# Substitutions in an antibody Fv modelled against ribosomal protein L23a

Target, ribosomal protein L23a from Boreoeutheria: MKKIEDNNTLVFIVDVKANKHQIKQTVKKLYDIDVAKVNTLIRPDGEKKAYVQLAPDYDALDVANKIGII

Starting antibody Fv: VH: QVQLVQSGGEVKKPGASVKVSCKASGYDLLDYITSWVRQAPGQGLEWMGWILALFRKTNYEQKFQGRVTMTTDTSTGTAYMELRSLTSDDTAVYYCARSDPMFVDGNLVTYMDVWGQGTTVTVSS VL: DIQLTQSPDSLAVSLGERATINCKSSQSLFLSSRNRNLLAWYQQKPGQPPKLLIYWASTRASGVPDRFSGSGSGTDFTLTISSLQAEDVAVYYCQQYYSSPLTFGGGTKVDIK

The predicted pose of the binder on its target:
């Protein structure tokens, strides 16, 4: 996890071939959480960013603190 | 059918490098962790590290830090492990293995549910 | 680092009899947040890669015969083969995945008496 954004969202740098479904399922497995939606974009430097919005029952800051990756 | 097929055995001289390939079939490397484990002749299993292709993140066991590089080519479904500055102590069978991602107390740890057939690397002068 | 000590180093068991393999961890492998013991067992037959038998200390992997069972909690774990078959001749390894680095026990060789 790279940073926390507004709207209950975690931001990751991912492989450019990764699609939204793969990102969603892996984040759910990896952190044992529910994901509401995933949006992606490719930066000018060629890196792909994933914006992973957590389900309402989860708080992005609490999740990051609980799993110890801040 | 889920399987991992590794490159063939190699004989190397001390000081050389070896790069072992591990082709995944029946699944996407992006969905899993690829771990590397070695086994010296007549010895037990030794974990070397893992790579999580999705986040392009690696974790190496301390004794290999600086000598090992683990990579993936997600377009071909192939994982690679390169070990540099070989010595006779590196003579072993090298395995790749698939793991489900699991995060525990700030660390990515897991068990290995599918294994490659192994690649024998012999380091001799 | 978490050390795993397996006992015995080897054992010989008659066909159809029970084989019991122990694995002791230098620290607890119980993770309360997941309510799981983070221990796996592998079988390695001569000339073959390891094969996953058990994960979460007691959950049998798919396709593994029900004569294989895992038990224990915390620091003490057991792999039991209730009725040894000829194809069970192998070395068995426990592995912890509670913390990095991932570590294996030294192995237990099981032979037919």
């Amino acid at each position: 996890m790279k940073k926390i954004e507004d709207n209950n969202t975690l931001v990751f740098i991912v492989d450019v071939k990764a699609n939204k479904h793969q990102i969603k399922q892996t984040v759910k497995k990896l952190y044992d959480i529910d994901v509401a939606k995933v949006n992606t974009l490719i930066r000018p430097d060629g890196e792909k960013k994933a914006y992973v919005q957590l389900a309402p029952d989860y708080d992005a800051l609490d999740v990051a603190n609980k799993i110890g990756i801040i | 059918q889920v399987q991992l097929v590794q490159s063939g055995g190699e004989v190397k001289k001390p000081g050389a490098s070896v790069k072992v390939s591990c082709k995944a079939s029946g699944y996407d490397l992006l969905d899993y962790i690829t771990s590397w484990v070695r086994q010296a002749p007549g010895q037990g299993l030794e974990w070397m590290g893992w790579i999580l292709a999705l986040f392009r993140k690696t974790n190496y066991e301390q004794k290999f830090q600086g000598r090992v590089t683990m990579t993936t080519d997600t377009s071909t479904g192939t994982a690679y492990m390169e070990l540099r500055s070989l010595t006779s102590d590196d003579t072993a069978v090298y395995y790749c293995a698939r793991s489900d991602p699991m995060f525990v107390d700030g660390n990515l740890v897991t068990y290995m549910d599918v294994w490659g057939q192994g690649t024998t690397v012999t380091v001799s002068s | 680092d978490i050390q795993l000590t397996q006992s015995p180093d080897s054992l010989a068991v008659s066909l159809g009899e029970r084989a019991t393999i122990n694995c002791k961890s230098s620290q607890s492998l119980f993770l309360s947040s997941r309510n799981r013991n983070l221990l796996a067992w592998y079988q390695q037959k001569p000339g073959q890669p390891p094969k996953l038998l058990i994960y979460w200390a007691s959950t049998r992997a798919s396709g593994v015969p029900d004569r294989f069972s895992g038990s224990g909690s915390g620091t003490d774990f057991t792999l039991t083969i209730s009725s040894l078959q000829a194809e069970d001749v192998a070395v068995y390894y426990c592995q912890q995945y509670y913390s990095s680095p991932l570590t294996f026990g030294g192995g237990t060789k099981v032979d037919i008496k």

The site comprised a target helix bearing Q22, I23, T26, V27, K29, L30 and Y31, strand residues F12 and I13, and loop residues including V14, D15, K17, A18, I67 and I70. The starting Fv met it through all three heavy CDRs and framework residue heavy T74. Numbering is sequential along each chain.

All structures and outcomes were computed, and none was confirmed by experiment. Each candidate was built on and compared with the reference, the best design up to that point.

## 1. Heavy D31E

Carrying heavy D31E, the Fv was predicted to bind better than the starting design. In CDR-H1, the aspartate had only grazed target Q22, T26 and K29, whereas glutamate formed a hydrogen bond to Q22. The extra methylene probably brought the carboxylate within reach of that amide. This candidate became the reference.

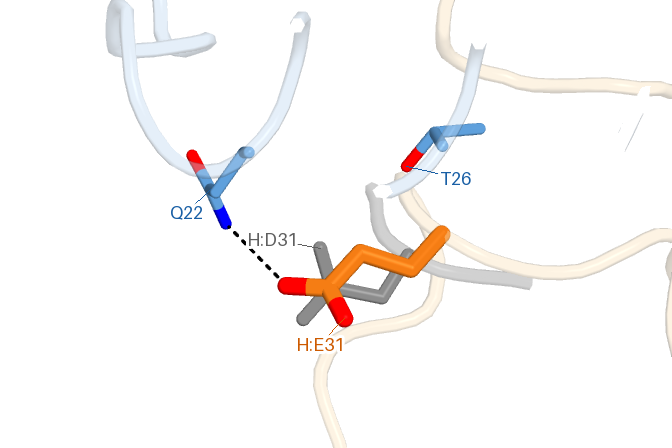
Heavy D31E beside target Q22 and T26, with the old side chain gray, the new one orange and target residues blue. In every panel, a dashed line is a polar contact in that particular model; the discussion ignores those that don't recur across predictions.

## 2. Heavy D28N and L30Q

With heavy D28N and L30Q in CDR-H1, the modelled association deteriorated sharply. Asparagine lost the hydrogen bond that heavy D28 had made to target Q22. Glutamine hydrogen-bonded to target D15 but gave up the leucine's packing against K17 and A18. The new polar contact apparently did not repay these losses, and the pair was discarded.

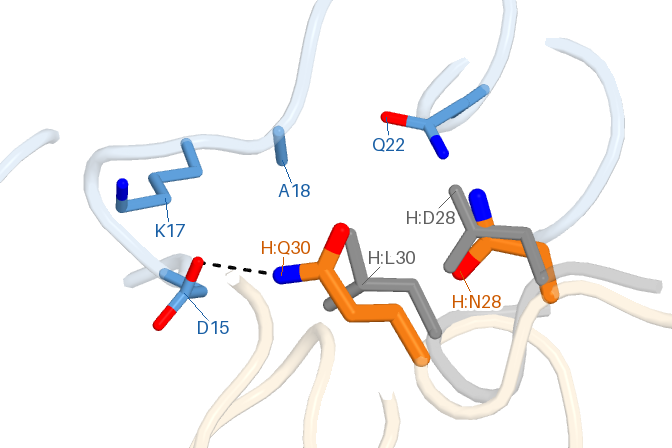
Heavy L30Q and D28N with target D15, K17, A18 and Q22.

## 3. Heavy E31I and L52M

With heavy E31I and L52M, the Fv had a weaker predicted grip on the target. Isoleucine traded the hydrogen bond to target Q22 for packing against Q22 and Q25, while methionine in CDR-H2 settled more closely against target L30. Heavy T74 lost contact with target D15. Neither substitution could be blamed individually, and neither was kept.

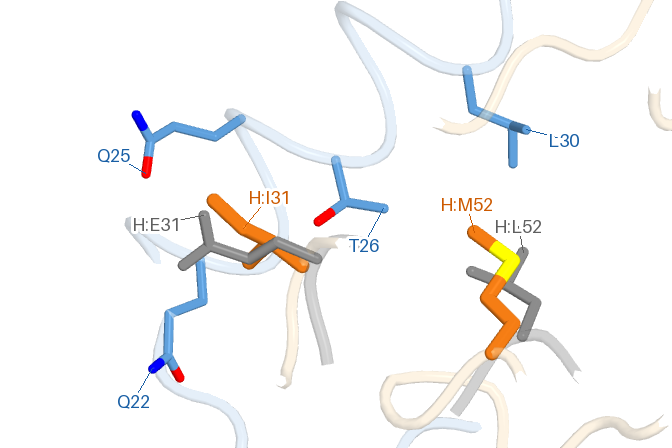
Heavy E31I and L52M with target Q22, Q25, T26 and L30.

## 4. Heavy L54I and F103G

Heavy L54I and F103G together appeared to improve modelled binding. In CDR-H2, leucine had rested against target V14 and T26; isoleucine lay against A18, Q22, I23 and T26, suggesting that its branching suited the helix face. In CDR-H3, glycine gave up the ring's contacts with target Y31 and I67. The backbone hydrogen bonds from heavy 54 to target D15 and from heavy 103 to target L30 both survived. The individual contributions were unresolved, and both substitutions entered the reference.

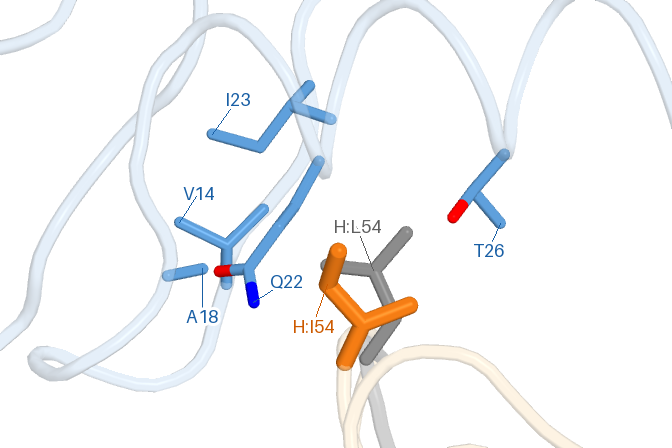
Heavy L54I among target V14, A18, Q22, I23 and T26.

## 5. Heavy L30F and L108N

The variant with heavy L30F and L108N, modelled in complex with the target, was seemingly a weaker binder. Phenylalanine kept the leucine's contacts and added target Q22, and asparagine in CDR-H3 still touched target L30. However, the hydrogen bonds from heavy D28 to target Q22 and heavy T74 to target D15 disappeared, as did heavy F55 packing on target F12. The larger ring may have displaced its neighbours. The reference stood.

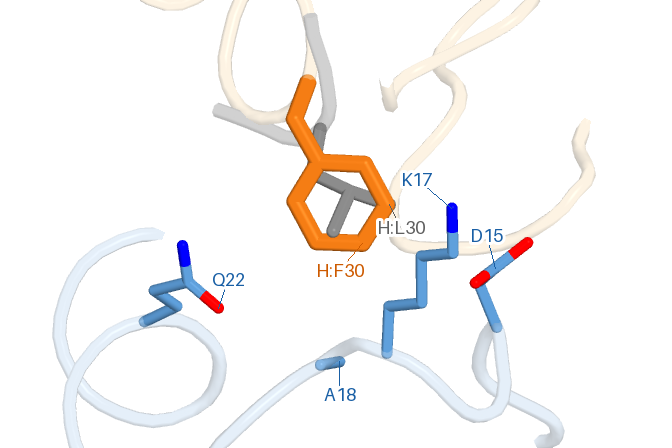
Heavy L30F against target D15, K17, A18 and Q22.

## 6. Heavy D100N

The heavy D100N variant showed essentially unchanged predicted binding. Removing this CDR-H3 charge broke the salt bridge to target K29 and left only a glancing contact. The bridge therefore seemed to contribute little, as is common for ion pairs that compete with water. Aspartate was retained.

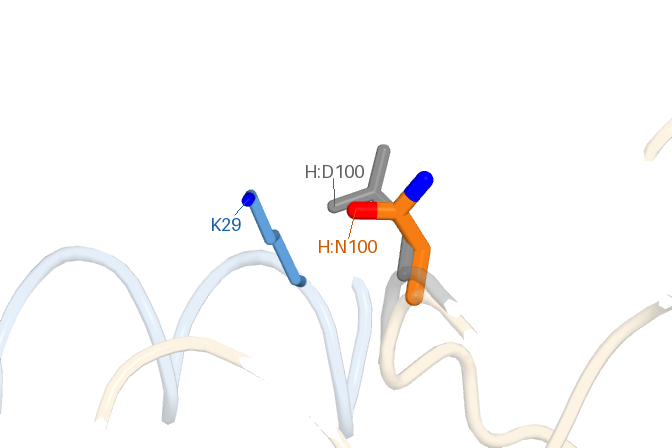
Heavy D100N next to target K29.

## 7. Heavy E31I and D105N

Carrying heavy E31I and D105N, the Fv was expected to bind much like the reference. Isoleucine packed against target Q22 without the glutamate's hydrogen bond, and heavy 105 made no lasting target contact in either form. Heavy T74 again left target D15. Neither hydrogen bond appeared indispensable in this background, but the pair was not adopted.

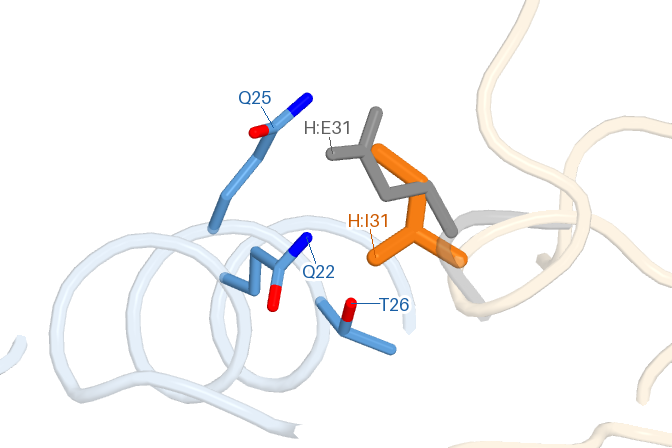
Heavy E31I near target Q22, Q25 and T26.

## 8. Heavy D28L and F55Y

With heavy D28L and F55Y, the predicted association fell off steeply. The model could not place the Fv reliably, so the new contacts were unknown. Leucine could not supply the aspartate's hydrogen bond to target Q22, and tyrosine added a hydroxyl to a CDR-H2 ring that had lain against target F12, V14, T26 and L30. Either might have been responsible, and both were dropped.

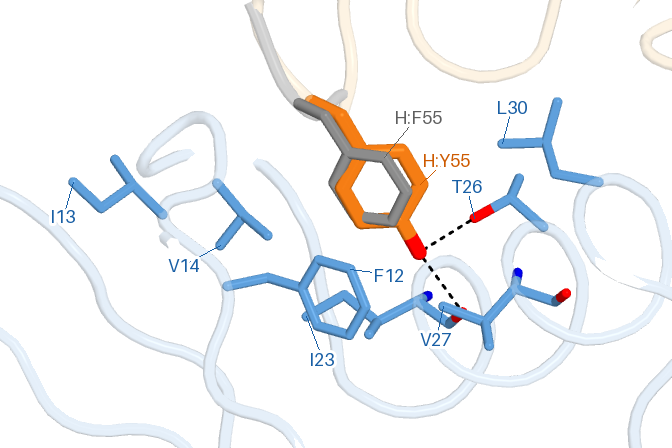
Heavy F55Y with target F12, I13, V14, I23, T26, V27 and L30.

## 9. Heavy L30D

With heavy L30D, the Fv gripped the target far worse in the model. Aspartate lost the packing against target K17 and A18 and placed a negative charge beside target D15, making repulsion a likely cause. The disturbance spread to target L30, which lost its contacts with heavy L52 and P101 and its backbone hydrogen bond with heavy G103. Leucine was kept.

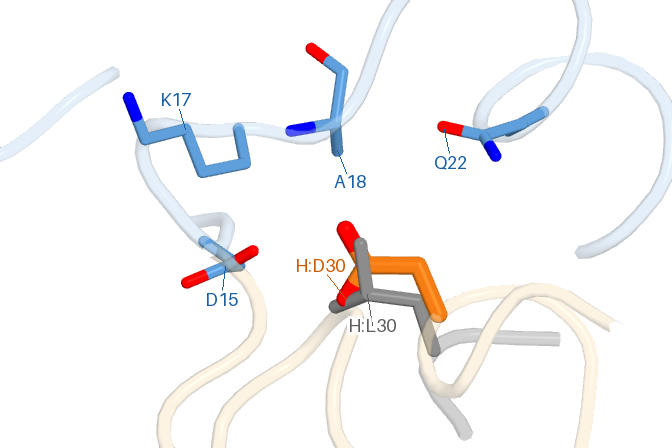
Heavy L30D near target D15, K17, A18 and Q22.

## 10. Heavy F55Y and R56Y

Heavy F55Y and R56Y appeared to impair computed binding severely. Heavy Y55 kept the phenylalanine's packing, reached target V27, and hydrogen-bonded to target T26 and the I23 backbone. Heavy Y56, also in CDR-H2, exchanged a salt bridge with target E47 for packing along I13, V14 and D15. Apart from that lost bridge, the contacts offered little explanation. The pair was rejected.

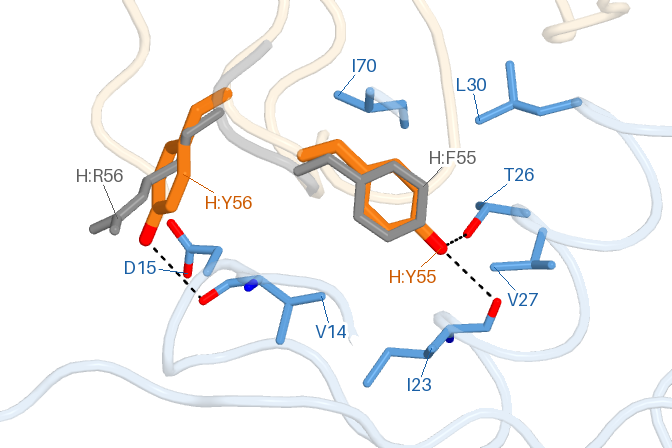
Heavy F55Y and R56Y with target V14, D15, I23, T26, V27, L30 and I70.

## 11. Heavy F55K and D100Q

Modelled with the target, the variant with heavy F55K and D100Q was seemingly a poorer binder. Lysine abandoned the ring's packing and instead hydrogen-bonded to target Y31 and the I70 backbone. Glutamine replaced the salt bridge to target K29 with a hydrogen bond. Because heavy D100N had been tolerated, the lost hydrophobic packing was the likelier cause. Neither substitution was retained.

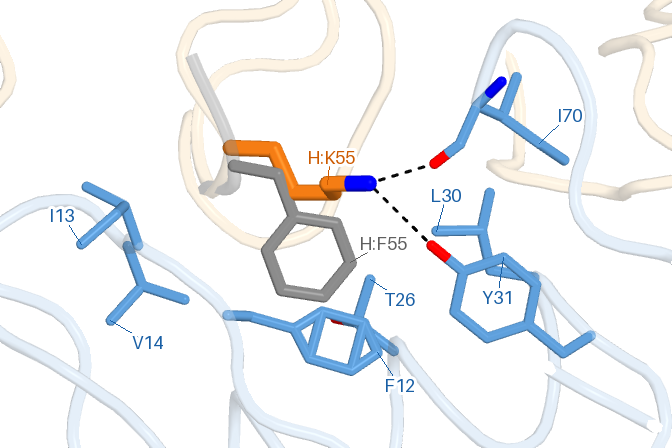
Heavy F55K with target F12, I13, V14, T26, L30, Y31 and I70.

## 12. Heavy L30A and F55W

The variant with heavy L30A and F55W showed much poorer predicted binding, and no dependable binding geometry emerged. Alanine removed most of the side chain that had covered target D15, K17 and A18, while tryptophan may have been too large for the patch around target F12 and V14. These explanations remained conjectural, and the reference was unchanged.

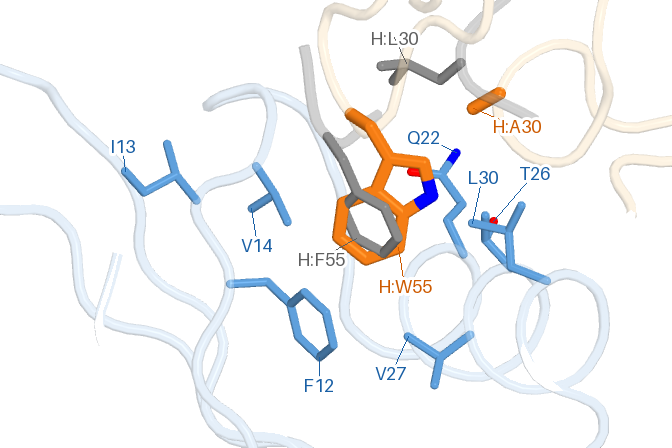
Heavy F55W and L30A with target F12, I13, V14, Q22, T26, V27 and L30.

## 13. Heavy I54Y

Carrying heavy I54Y, the Fv was predicted to bind far worse than the reference. Its position on the target was too uncertain to read contacts from. Isoleucine had fitted against target A18, Q22, I23 and T26 with its backbone bonded to D15, an arrangement that probably left no room for an aromatic ring. Isoleucine was kept.

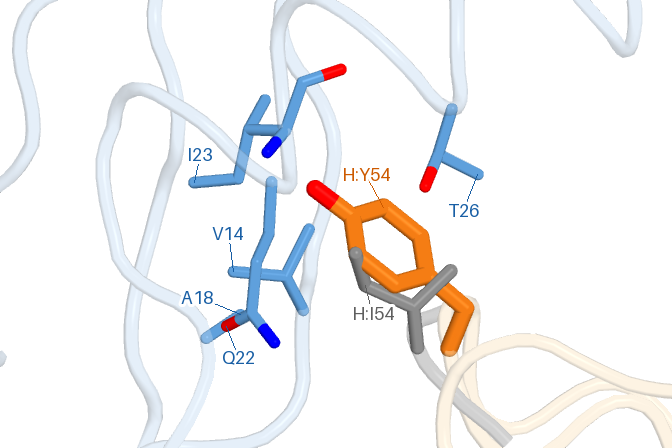
Heavy I54Y with target V14, A18, Q22, I23 and T26.

## 14. Heavy I54V and light R34W

With heavy I54V and light R34W, the computed association weakened greatly. Valine preserved the backbone hydrogen bond to target D15 but lost the packing against A18, Q22, I23 and T26, suggesting it was too short. In CDR-L1, tryptophan only brushed target D32, against which arginine had packed. Both losses could have mattered, and the pair was discarded.

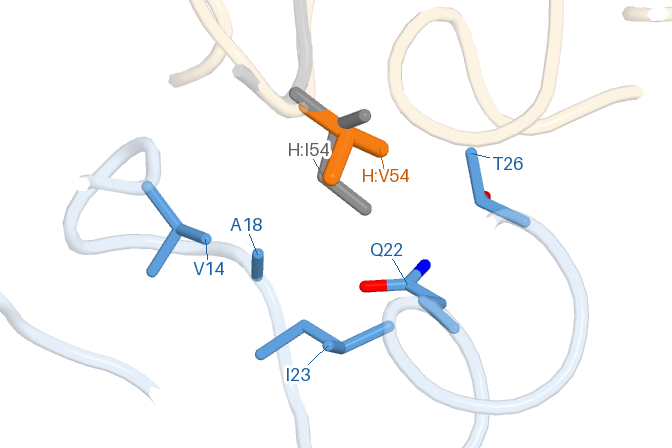
Heavy I54V with target V14, A18, Q22, I23 and T26.

## 15. Heavy F55Y

With heavy F55Y alone, the Fv had a far weaker predicted hold on the target. Tyrosine again kept the ring's packing, added target V27, and hydrogen-bonded to target T26 and the I23 backbone. The contacts did not explain the decline, although burying a hydroxyl in a largely nonpolar pocket may have cost more than its bonds returned. This substitution could by itself have accounted for candidates 8 and 10. Phenylalanine was retained.

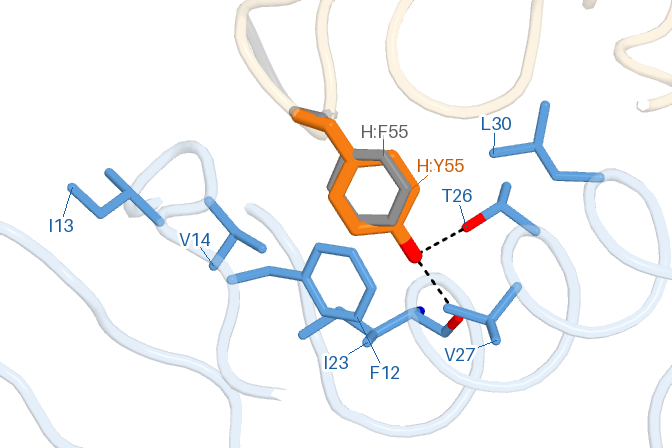
Heavy F55Y among target F12, I13, V14, I23, T26, V27 and L30.

## 16. Heavy L30F

Heavy L30F alone appeared to impair modelled binding. The ring added target Q22 to the leucine's contacts, but heavy T74 left target D15 and heavy L52 left target L30. As in candidate 5, the added bulk seemed to shift the surrounding interface, here without any change at heavy 108. The reference stood.

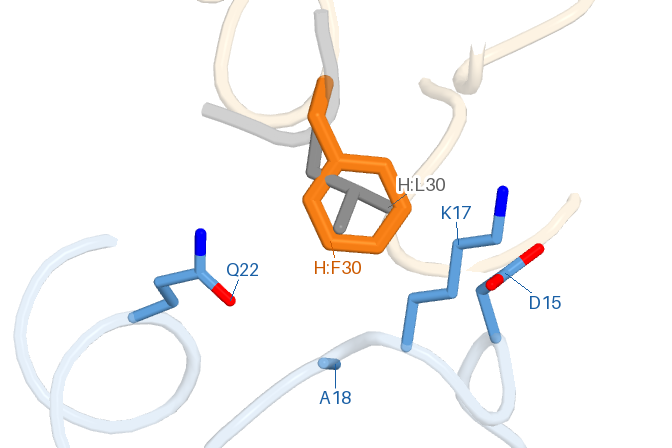
Heavy L30F beside target D15, K17, A18 and Q22.

## 17. Heavy L30T and F55M

In the modelled complex, the variant with heavy L30T and F55M was seemingly a weaker binder. Threonine scarcely reached target D15 and lost K17 and A18. Methionine packed against target F12, V27 and L30 but lost V14 and T26, while heavy R56 gained contact with target I13 and V14. Both replacements probably filled their sites less well, and neither was kept.

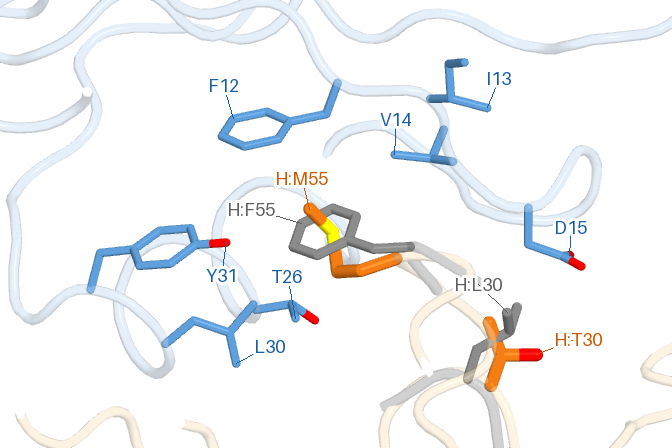
Heavy F55M and L30T with target F12, I13, V14, D15, T26, L30 and Y31.

## 18. Heavy I33V and V104T

The variant with heavy I33V and V104T showed better predicted binding. Heavy 33 in CDR-H1 had no persistent target contact before or after, and threonine in CDR-H3 came only marginally into contact with target I67 and I69. The contacts did not account for the gain, which may have reflected loop conformation. Both substitutions entered the reference.

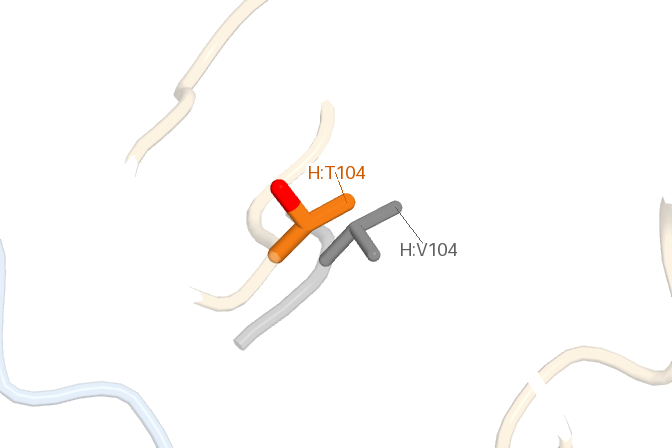
Heavy V104T, with no target residue close enough to be drawn.

## Final design and requirements of the target

Candidate 18 was the best design overall, carrying heavy D31E, I33V, L54I, F103G and V104T. It was predicted to bind far better than the starting Fv, with a moderately confident interface.

Final Fv: VH: QVQLVQSGGEVKKPGASVKVSCKASGYDLLEYVTSWVRQAPGQGLEWMGWILAIFRKTNYEQKFQGRVTMTTDTSTGTAYMELRSLTSDDTAVYYCARSDPMGTDGNLVTYMDVWGQGTTVTVSS VL: DIQLTQSPDSLAVSLGERATINCKSSQSLFLSSRNRNLLAWYQQKPGQPPKLLIYWASTRASGVPDRFSGSGSGTDFTLTISSLQAEDVAVYYCQQYYSSPLTFGGGTKVDIK

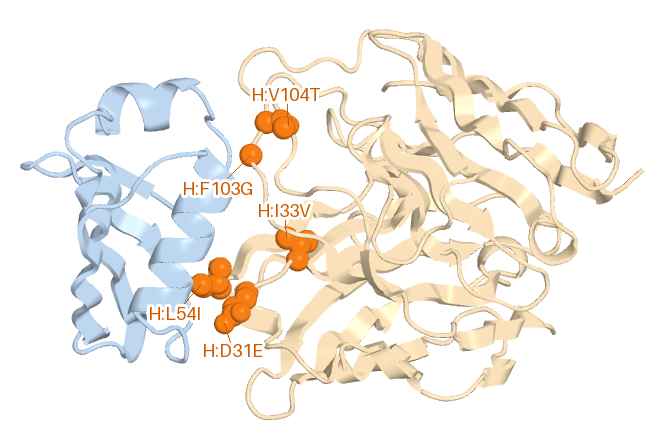
The whole final complex, with the target pale blue, the Fv pale orange and side chains that differ from the start as orange spheres.

The predictions favored closely fitted hydrophobic side chains at three positions: leucine at heavy 30 against target D15, K17 and A18; isoleucine at heavy 54 against target A18, Q22, I23 and T26; and phenylalanine at heavy 55 against target F12, V14, T26, L30 and I70. Backbone hydrogen bonds from heavy 54 to target D15 and from heavy 103 to target L30 flanked this core, with glycine sufficient at heavy 103.

Around the core, heavy D28 and E31 hydrogen-bonded to target Q22. Glutamate was favored over aspartate at heavy 31, although isoleucine was tolerated in one pairing. The charge at heavy 100 appeared dispensable.

The predictions argued most directly against an acid or a phenyl ring at heavy 30 and against tyrosine at heavy 54 or 55. Smaller or more polar residues at these positions also fared poorly when combined with other substitutions. Overall, the models favored preserving the size and nonpolar character of the core over adding bulk or hydrogen bonds within it.